# Mutating a nanobody against D,D-heptose 1,7-bisphosphate phosphatase

The target is D,D-heptose 1,7-bisphosphate phosphatase from Myxococcota.

Target sequence: MIVHVPDRSRLRAGDHPRAALFLDRDGVLMEDVHFARSADDVRVLPRTREALDAVRADFALVVVTNQSGLARGFFDEEALAAMHAKLDEACALDAFYACPHHPEGAVARWASTCACRKPEPGLLLAAAEAHDLALDRSVMIGDAPRDVEAGRRAGVRSLLLENGHSLFEALEWIR

Starting nanobody, numbered sequentially: QVQLQESGGGLVQAGGSLRLSCAASGNTFSTSNQGWYRQAPGKEREFVAAITVVDFPFYADSVKGRFTISRDNAKNTVYLQMNSLKPEDTAVYYCASSLRTYWGQGTQVTVSS

Co-folded model of the target and the binder:
């Protein structure tokens, strides 16, 4: 997995173990453009920062994302870091956990099965271990069944962001 | 596309209990999030409780420990068990499906002191 913790991260703020809000990237924080390849493809969804600001006092904000575009050779780790830096500038997130793998990938170092590609829980479990996060007080939000299943397998309450709804609407339930 | 019908409201004394039901018809019930909201006169509609597609419940702080949400996929019905009712719980209670997409017409709950 590929991990990015922004310099301004608040992962150590508050009492520990700390609750986390685990967030899918594409279709939750930004437009899903089906393999975003560069920072120019990062388009933050409306009211995303407002929604995150309403809950950041209560939750560590951790992105958990499948990025098989790395295994497919569509972009490299430098491009991924640039995309996450742009998303962090807009959203003020605490950590990014990305799975680069796909068993049928063209890039040999990433062309494998793994424990981190959702619906496997490895991204959530790794973040919780690294940052002392309370999985039993955490929530996973994603827009696909694999996100909800990854959360369930990690023992994290999971919420499907249904089509046409914003993150702001979904966060109403977790306050 | 989805029709929701609440039932089980009424008048109850403080400390009492009620069980609300919301029968759903139309689209797939078991693949949607289900929720309860309420609206007191002159106030905004507020979240009460929800149950996700994987049966995780969420509750507003004002009702936590007193209310229990559940569902029966075989009957396409979501329930709200309301215990230890307070006058502040007096409102029209609405069920909703797919977050705030589909709504029932509401059922009145009145808690007398």
């Amino acid at each position: 997995m590929i991990v990015h913790v922004p310099d301004r991260s608040r992962l150590r703020a508050g009492d520990h173990p700390r609750a986390a809000l685990f967030l899918d990237r594409d279709g939750v924080l930004m437009e899903d453009v089906h393999f975003a390849r560069s920072a120019d493809d990062v388009r933050v969804l409306p009211r995303t920062r407002e929604a995150l600001d309403a809950v950041r006092a209560d939750f560590a904000l951790v992105v958990v994302t499948n990025q098989s575009g790395l295994a497919r050779g569509f972009f490299d780790e430098e491009a991924l870091a640039a995309m996450h830096a742009k998303l962090d500038e807009a959203c003020a997130l605490d950590a990014f956990y990305a799975c680069p793998h796909h068993p049928e990938g063209a890039v040999a170092r990433w062309a494998s099965t793994c424990a981190c590609r959702k619906p496997e829980p490895g991204l959530l479990l790794a973040a919780a271990e690294a940052h002392d996060l309370a999985l039993d007080r955490s929530v996973m939000i994603g827009d696909a069944p694999r996100d909800v299943e990854a959360g369930r397998r990690a023992g994290v309450r999971s919420l499907l962001l249904e089509n046409g709804h914003s993150l702001f609407e979904a966060l109403e339930w977790i306050r | 596309q989805v029709q929701l019908q609440e039932s089980g409201g009424g008048l109850v004394q403080a400390g009492g209990s009620l069980r609300l039901s919301c029968a759903a018809s139309g689209n797939t019930f078991s693949t949607s999030n289900q929720g309860w909201y309420r609206q007191a006169p002159g106030k905004e509609r507020e979240f009460v409780a929800a149950i996700t597609v994987v049966d995780f419940p969420f509750y507003a702080d004002s009702v936590k420990g007193r209310f229990t949400i559940s569902r029966d996929n075989a009957k396409n019905t979501v329930y709200l068990q309301m215990n230890s009712l307070k006058p502040e719980d007096t409102a029209v209670y609405y069920c909703a499906s797919s977050l705030r997409t589909y709504w029932g017409q509401g059922t009145q709950v009145t808690v007398s002191s």

All structures and binding effects described here are computed predictions, not measurements.

## S98K

The nanobody's S98, in CDR3, hydrogen-bonds to target E162 and, through its backbone, to H165. What happens with lysine here?

Predicted binding is stronger, and this mutant becomes the template for further mutations. K98 keeps the backbone bond and rests against E162, while nanobody L99 gains contact with target L161. Positive charge near the glutamate may help, although no salt bridge appears.

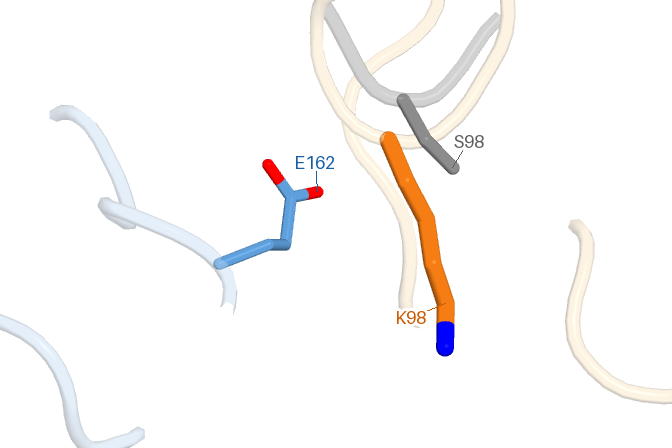
S98K beside target E162, with the old side chain gray, the new one orange and target residues blue. Each close-up shows one of several predicted models, with close polar atoms joined by dashes; the text follows the consensus of the predictions, so the two can differ.

## N33V

In CDR1, N33 hydrogen-bonds to target E162 and the L160 backbone, and touches W173. How does valine compare?

The mutant is far inferior by the score, with no reliable binding pose. Valine's side chain cannot form hydrogen bonds, which suggests that asparagine's polar contacts anchor the loop.

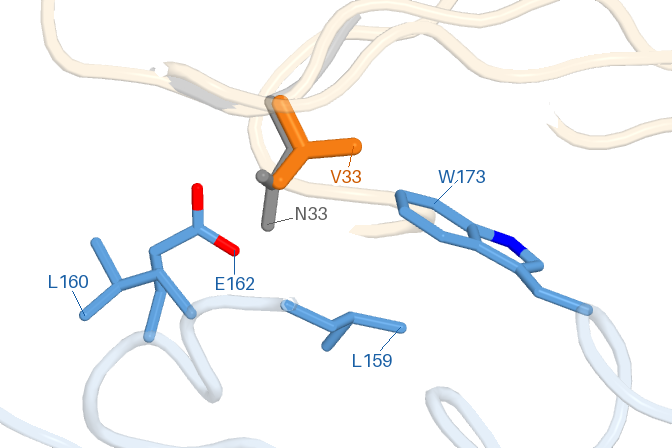
N33V overlaid on the template's pose, near target L160, E162 and W173.

## F56Y

F56, in CDR2, lies against target V156 and R157. What does tyrosine's added hydroxyl do?

It is predicted to diminish binding. Y56 touches the same residues, so the contacts leave the difference unexplained.

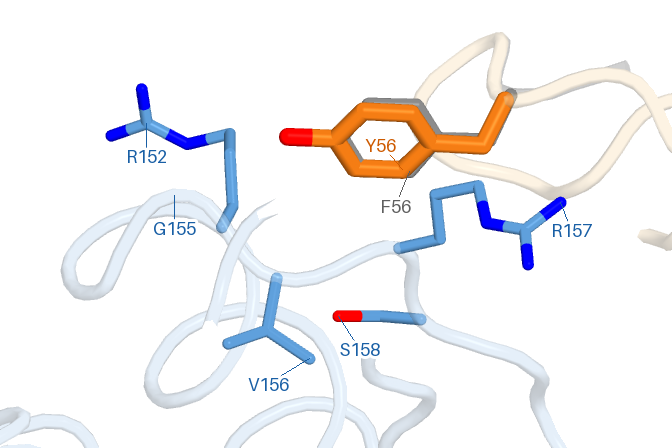
F56Y with target R152, V156, R157 and S158.

## F58N

The ring of CDR2's F58 sits among target V139, R157, W173 and I174. How does asparagine fare there?

Predicted binding is weaker. N58 hydrogen-bonds to R157 and the W173 backbone and still touches W173 and I174, but loses V139. Elsewhere, nanobody Y37 gains a bond to target E162's neighbor in the interface, E172, and nanobody L99 loses L161. The new bonds apparently cannot make up for the ring's packing.

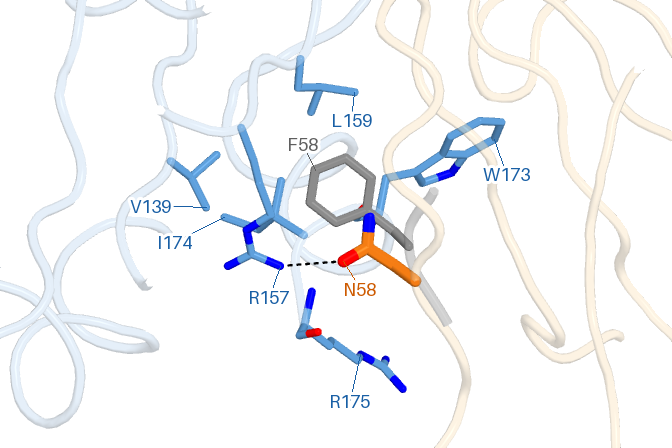
F58N among target V139, R157, W173 and I174.

## F56G

Glycine removes the ring that nanobody F56 lays against target V156 and R157. What follows?

This mutant is inferior to the template by the score. G56 only grazes R157, and nanobody L99 loses target L161, though the backbone of nanobody P57 gains a bond to R157. Lost packing and a looser loop are plausible causes.

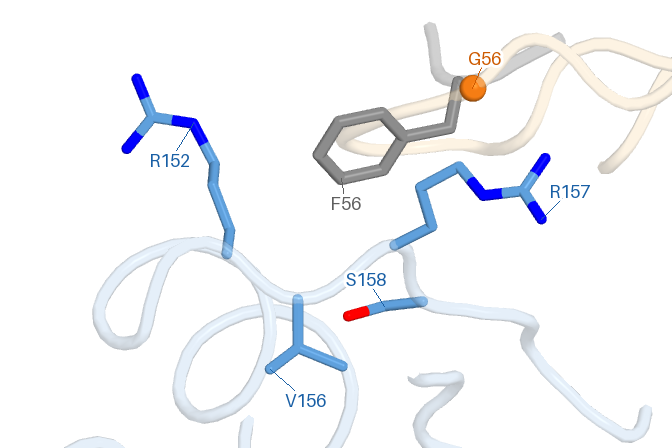
F56G near target R152, V156 and R157.

## T52W

In the template, CDR2's T52 hydrogen-bonds to the backbone of target S158. What if it becomes tryptophan?

Predicted binding is much weaker, and the nanobody cannot be placed with confidence. The bulky ring probably does not fit where threonine's hydroxyl meets the target backbone.

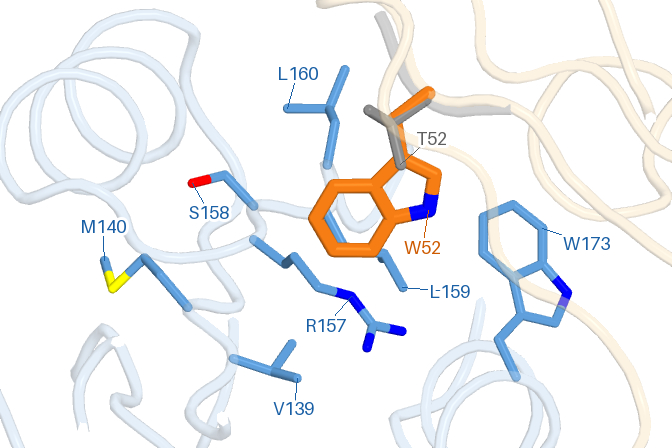
T52W overlaid on the template's pose, near target S158, L159 and W173.

## T52L

Leucine offers an aliphatic side chain where nanobody T52 bonds to target S158. What is its effect?

It is predicted to diminish binding sharply, and no dependable pose emerges. Like tryptophan, leucine adds bulk and removes the hydroxyl, and either change could be responsible.

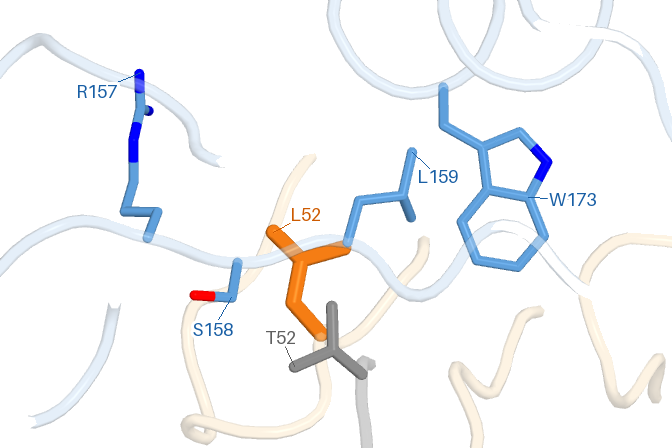
T52L with target R157, S158, L159 and W173.

## F58I

Isoleucine keeps nanobody position 58 hydrophobic, where phenylalanine meets target V139, R157, W173 and I174. How does the swap turn out?

By the score it is far inferior, and the complex has no trustworthy arrangement. Since even polar asparagine costs less, shape seems to matter beyond hydrophobicity: a branched chain may fit poorly in place of a flat ring.

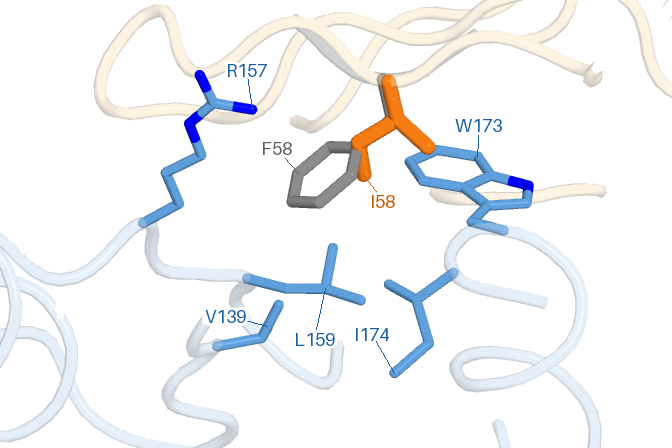
F58I among target V139, R157, W173 and I174.

## V53F

V53, in CDR2, touches target V148 and L160. What comes of enlarging it to phenylalanine?

Predicted binding is weaker. F53 keeps V148 and reaches P145 but leaves L160, and nanobody T52 loses its bond to target S158. The ring may nudge the loop out of position.

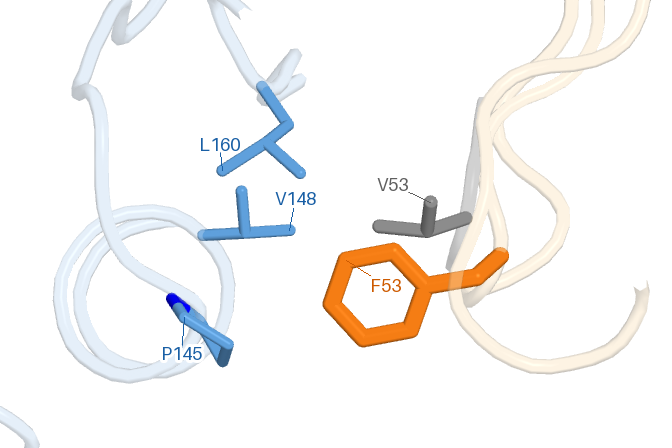
V53F with target P145, V148 and L160.

## K98Y

The template's K98 rests against target E162 and makes a backbone bond to H165. How does tyrosine compare?

The mutant is inferior by the score, so lysine stays. Y98 retains both interactions and adds packing against H165, yet that extra contact brings no net benefit. Losing the positive charge near E162 may outweigh it.

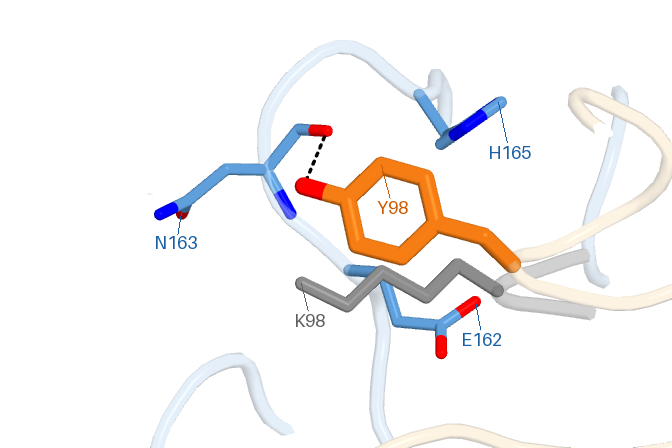
K98Y beside target E162, N163 and H165.

## F56V

What happens when valine, a smaller hydrophobic residue, replaces nanobody F56 against target V156 and R157?

The mutation is predicted to diminish binding. V56 touches only R157, while nanobody T52 and L99 lose their links to target S158 and L161. Together with tyrosine and glycine, this suggests that the patch prefers an unmodified phenyl ring.

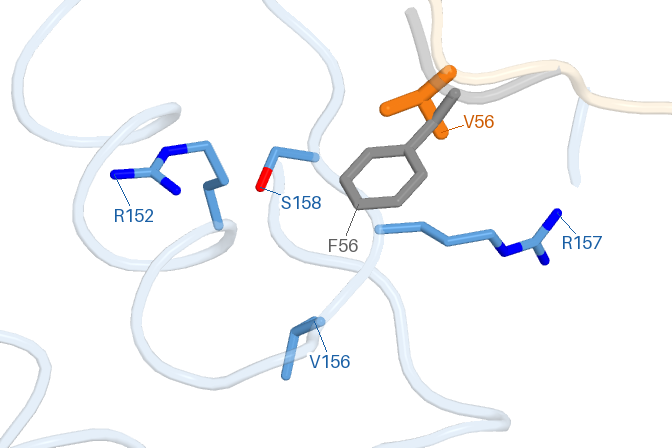
F56V near target R152, V156 and R157.

## T52N

Nanobody T52 bonds to the target's S158 backbone. What does another polar residue, asparagine, do here?

Predicted binding is weaker, though the drop is smaller than with tryptophan or leucine. N52 preserves the bond, but nanobody V53 loses target L160 and F58 loses target V139. The longer side chain may make its bond at the expense of nearby packing.

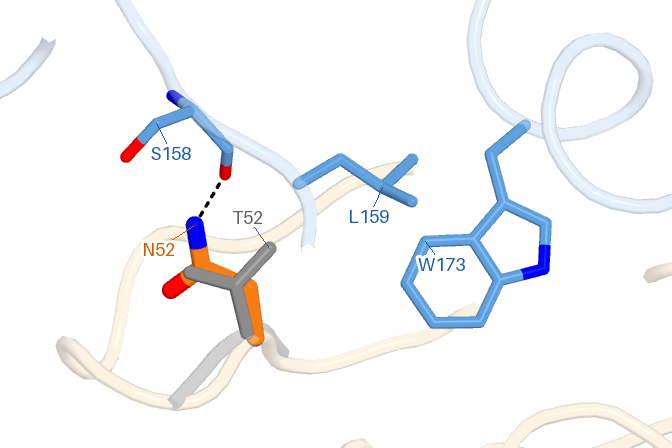
T52N with target S158, L159 and W173.

## A50R

CDR2's A50 sets its methyl group against target W173. What does arginine do in its place?

The result is far inferior by the score, with no convincing pose. Arginine can stack on tryptophan, but here it probably lacks room for its long, charged side chain.

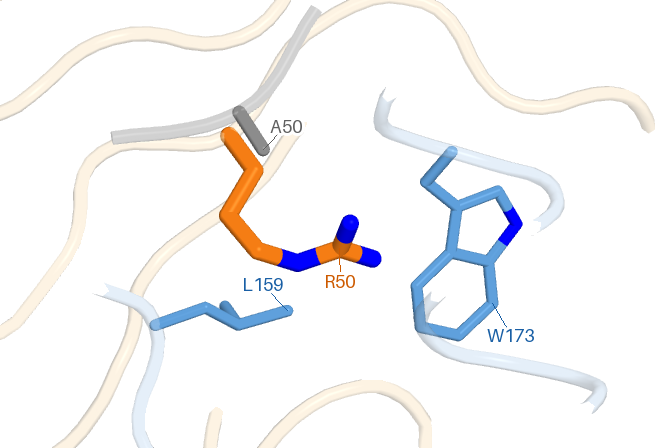
A50R beside target L159 and W173.

## A50G

Glycine removes the methyl group with which nanobody A50 meets target W173. What is the result?

It is predicted to boost binding greatly, and S98K/A50G becomes the template. G50 hardly contacts W173, and nanobody V53 loses target L160, so the contacts do not account for the gain. One possibility, consistent with arginine's result, is that extra space lets W173 settle against the surrounding nanobody residues.

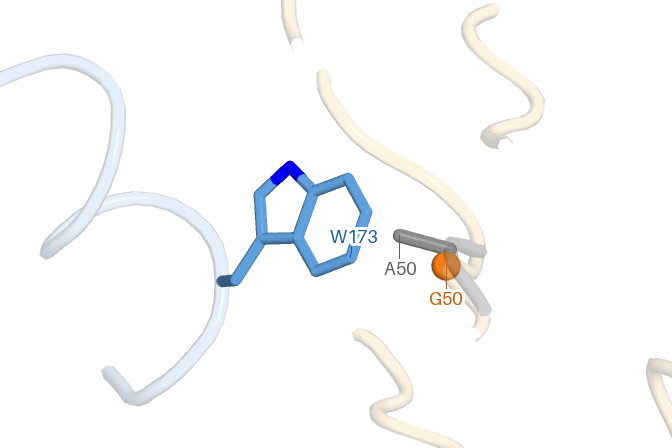
A50G beside target W173.

## T52S

In this template, T52 bonds to the target's S158 backbone and also touches L159. How does serine, one methyl smaller, fare?

The mutant is superior by the score, and the mutation is kept. S52 holds both contacts, nanobody V53 regains target L160, and the backbone bond to target H165 passes from K98 to R100. A smaller hydroxyl-bearing residue plausibly lets the loop fit more closely.

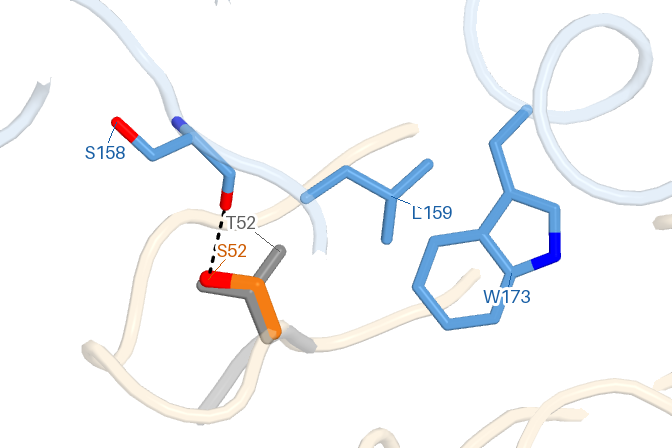
T52S with target S158, L159 and W173.

## S98K/A50G/T52S

The best design overall carries these three mutations. Its predicted binding is much stronger than the starting nanobody's, and its interface is modelled with confidence.

Final sequence: QVQLQESGGGLVQAGGSLRLSCAASGNTFSTSNQGWYRQAPGKEREFVAGISVVDFPFYADSVKGRFTISRDNAKNTVYLQMNSLKPEDTAVYYCASKLRTYWGQGTQVTVSS

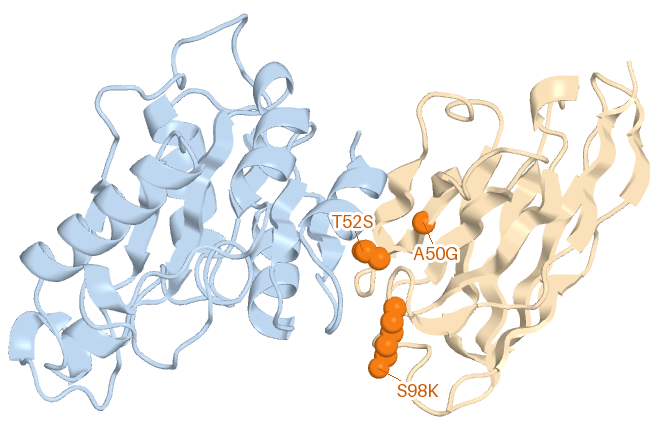
The whole final complex, with the target pale blue, the nanobody pale orange and the mutated side chains as orange spheres.

What does this target want from a binder? In CDR2, the predictions favor phenylalanine at 56, against target V156 and R157, and at 58, against V139, R157, W173 and I174. Nearby they favor small residues: glycine at 50 facing target W173, serine at 52 bonding to the S158 backbone, and valine over phenylalanine at 53.

Around target E162, they favor a hydrogen-bonding asparagine at 33 and lysine at 98. Nanobody Y37, F47, L99, R100 and T101 complete the modelled interface around target H165, E172 and W173, though no mutant tests them.

The predictions argue against adding bulk at 50, 52 or 53, replacing either phenylalanine, or giving up the polar side chain at 33.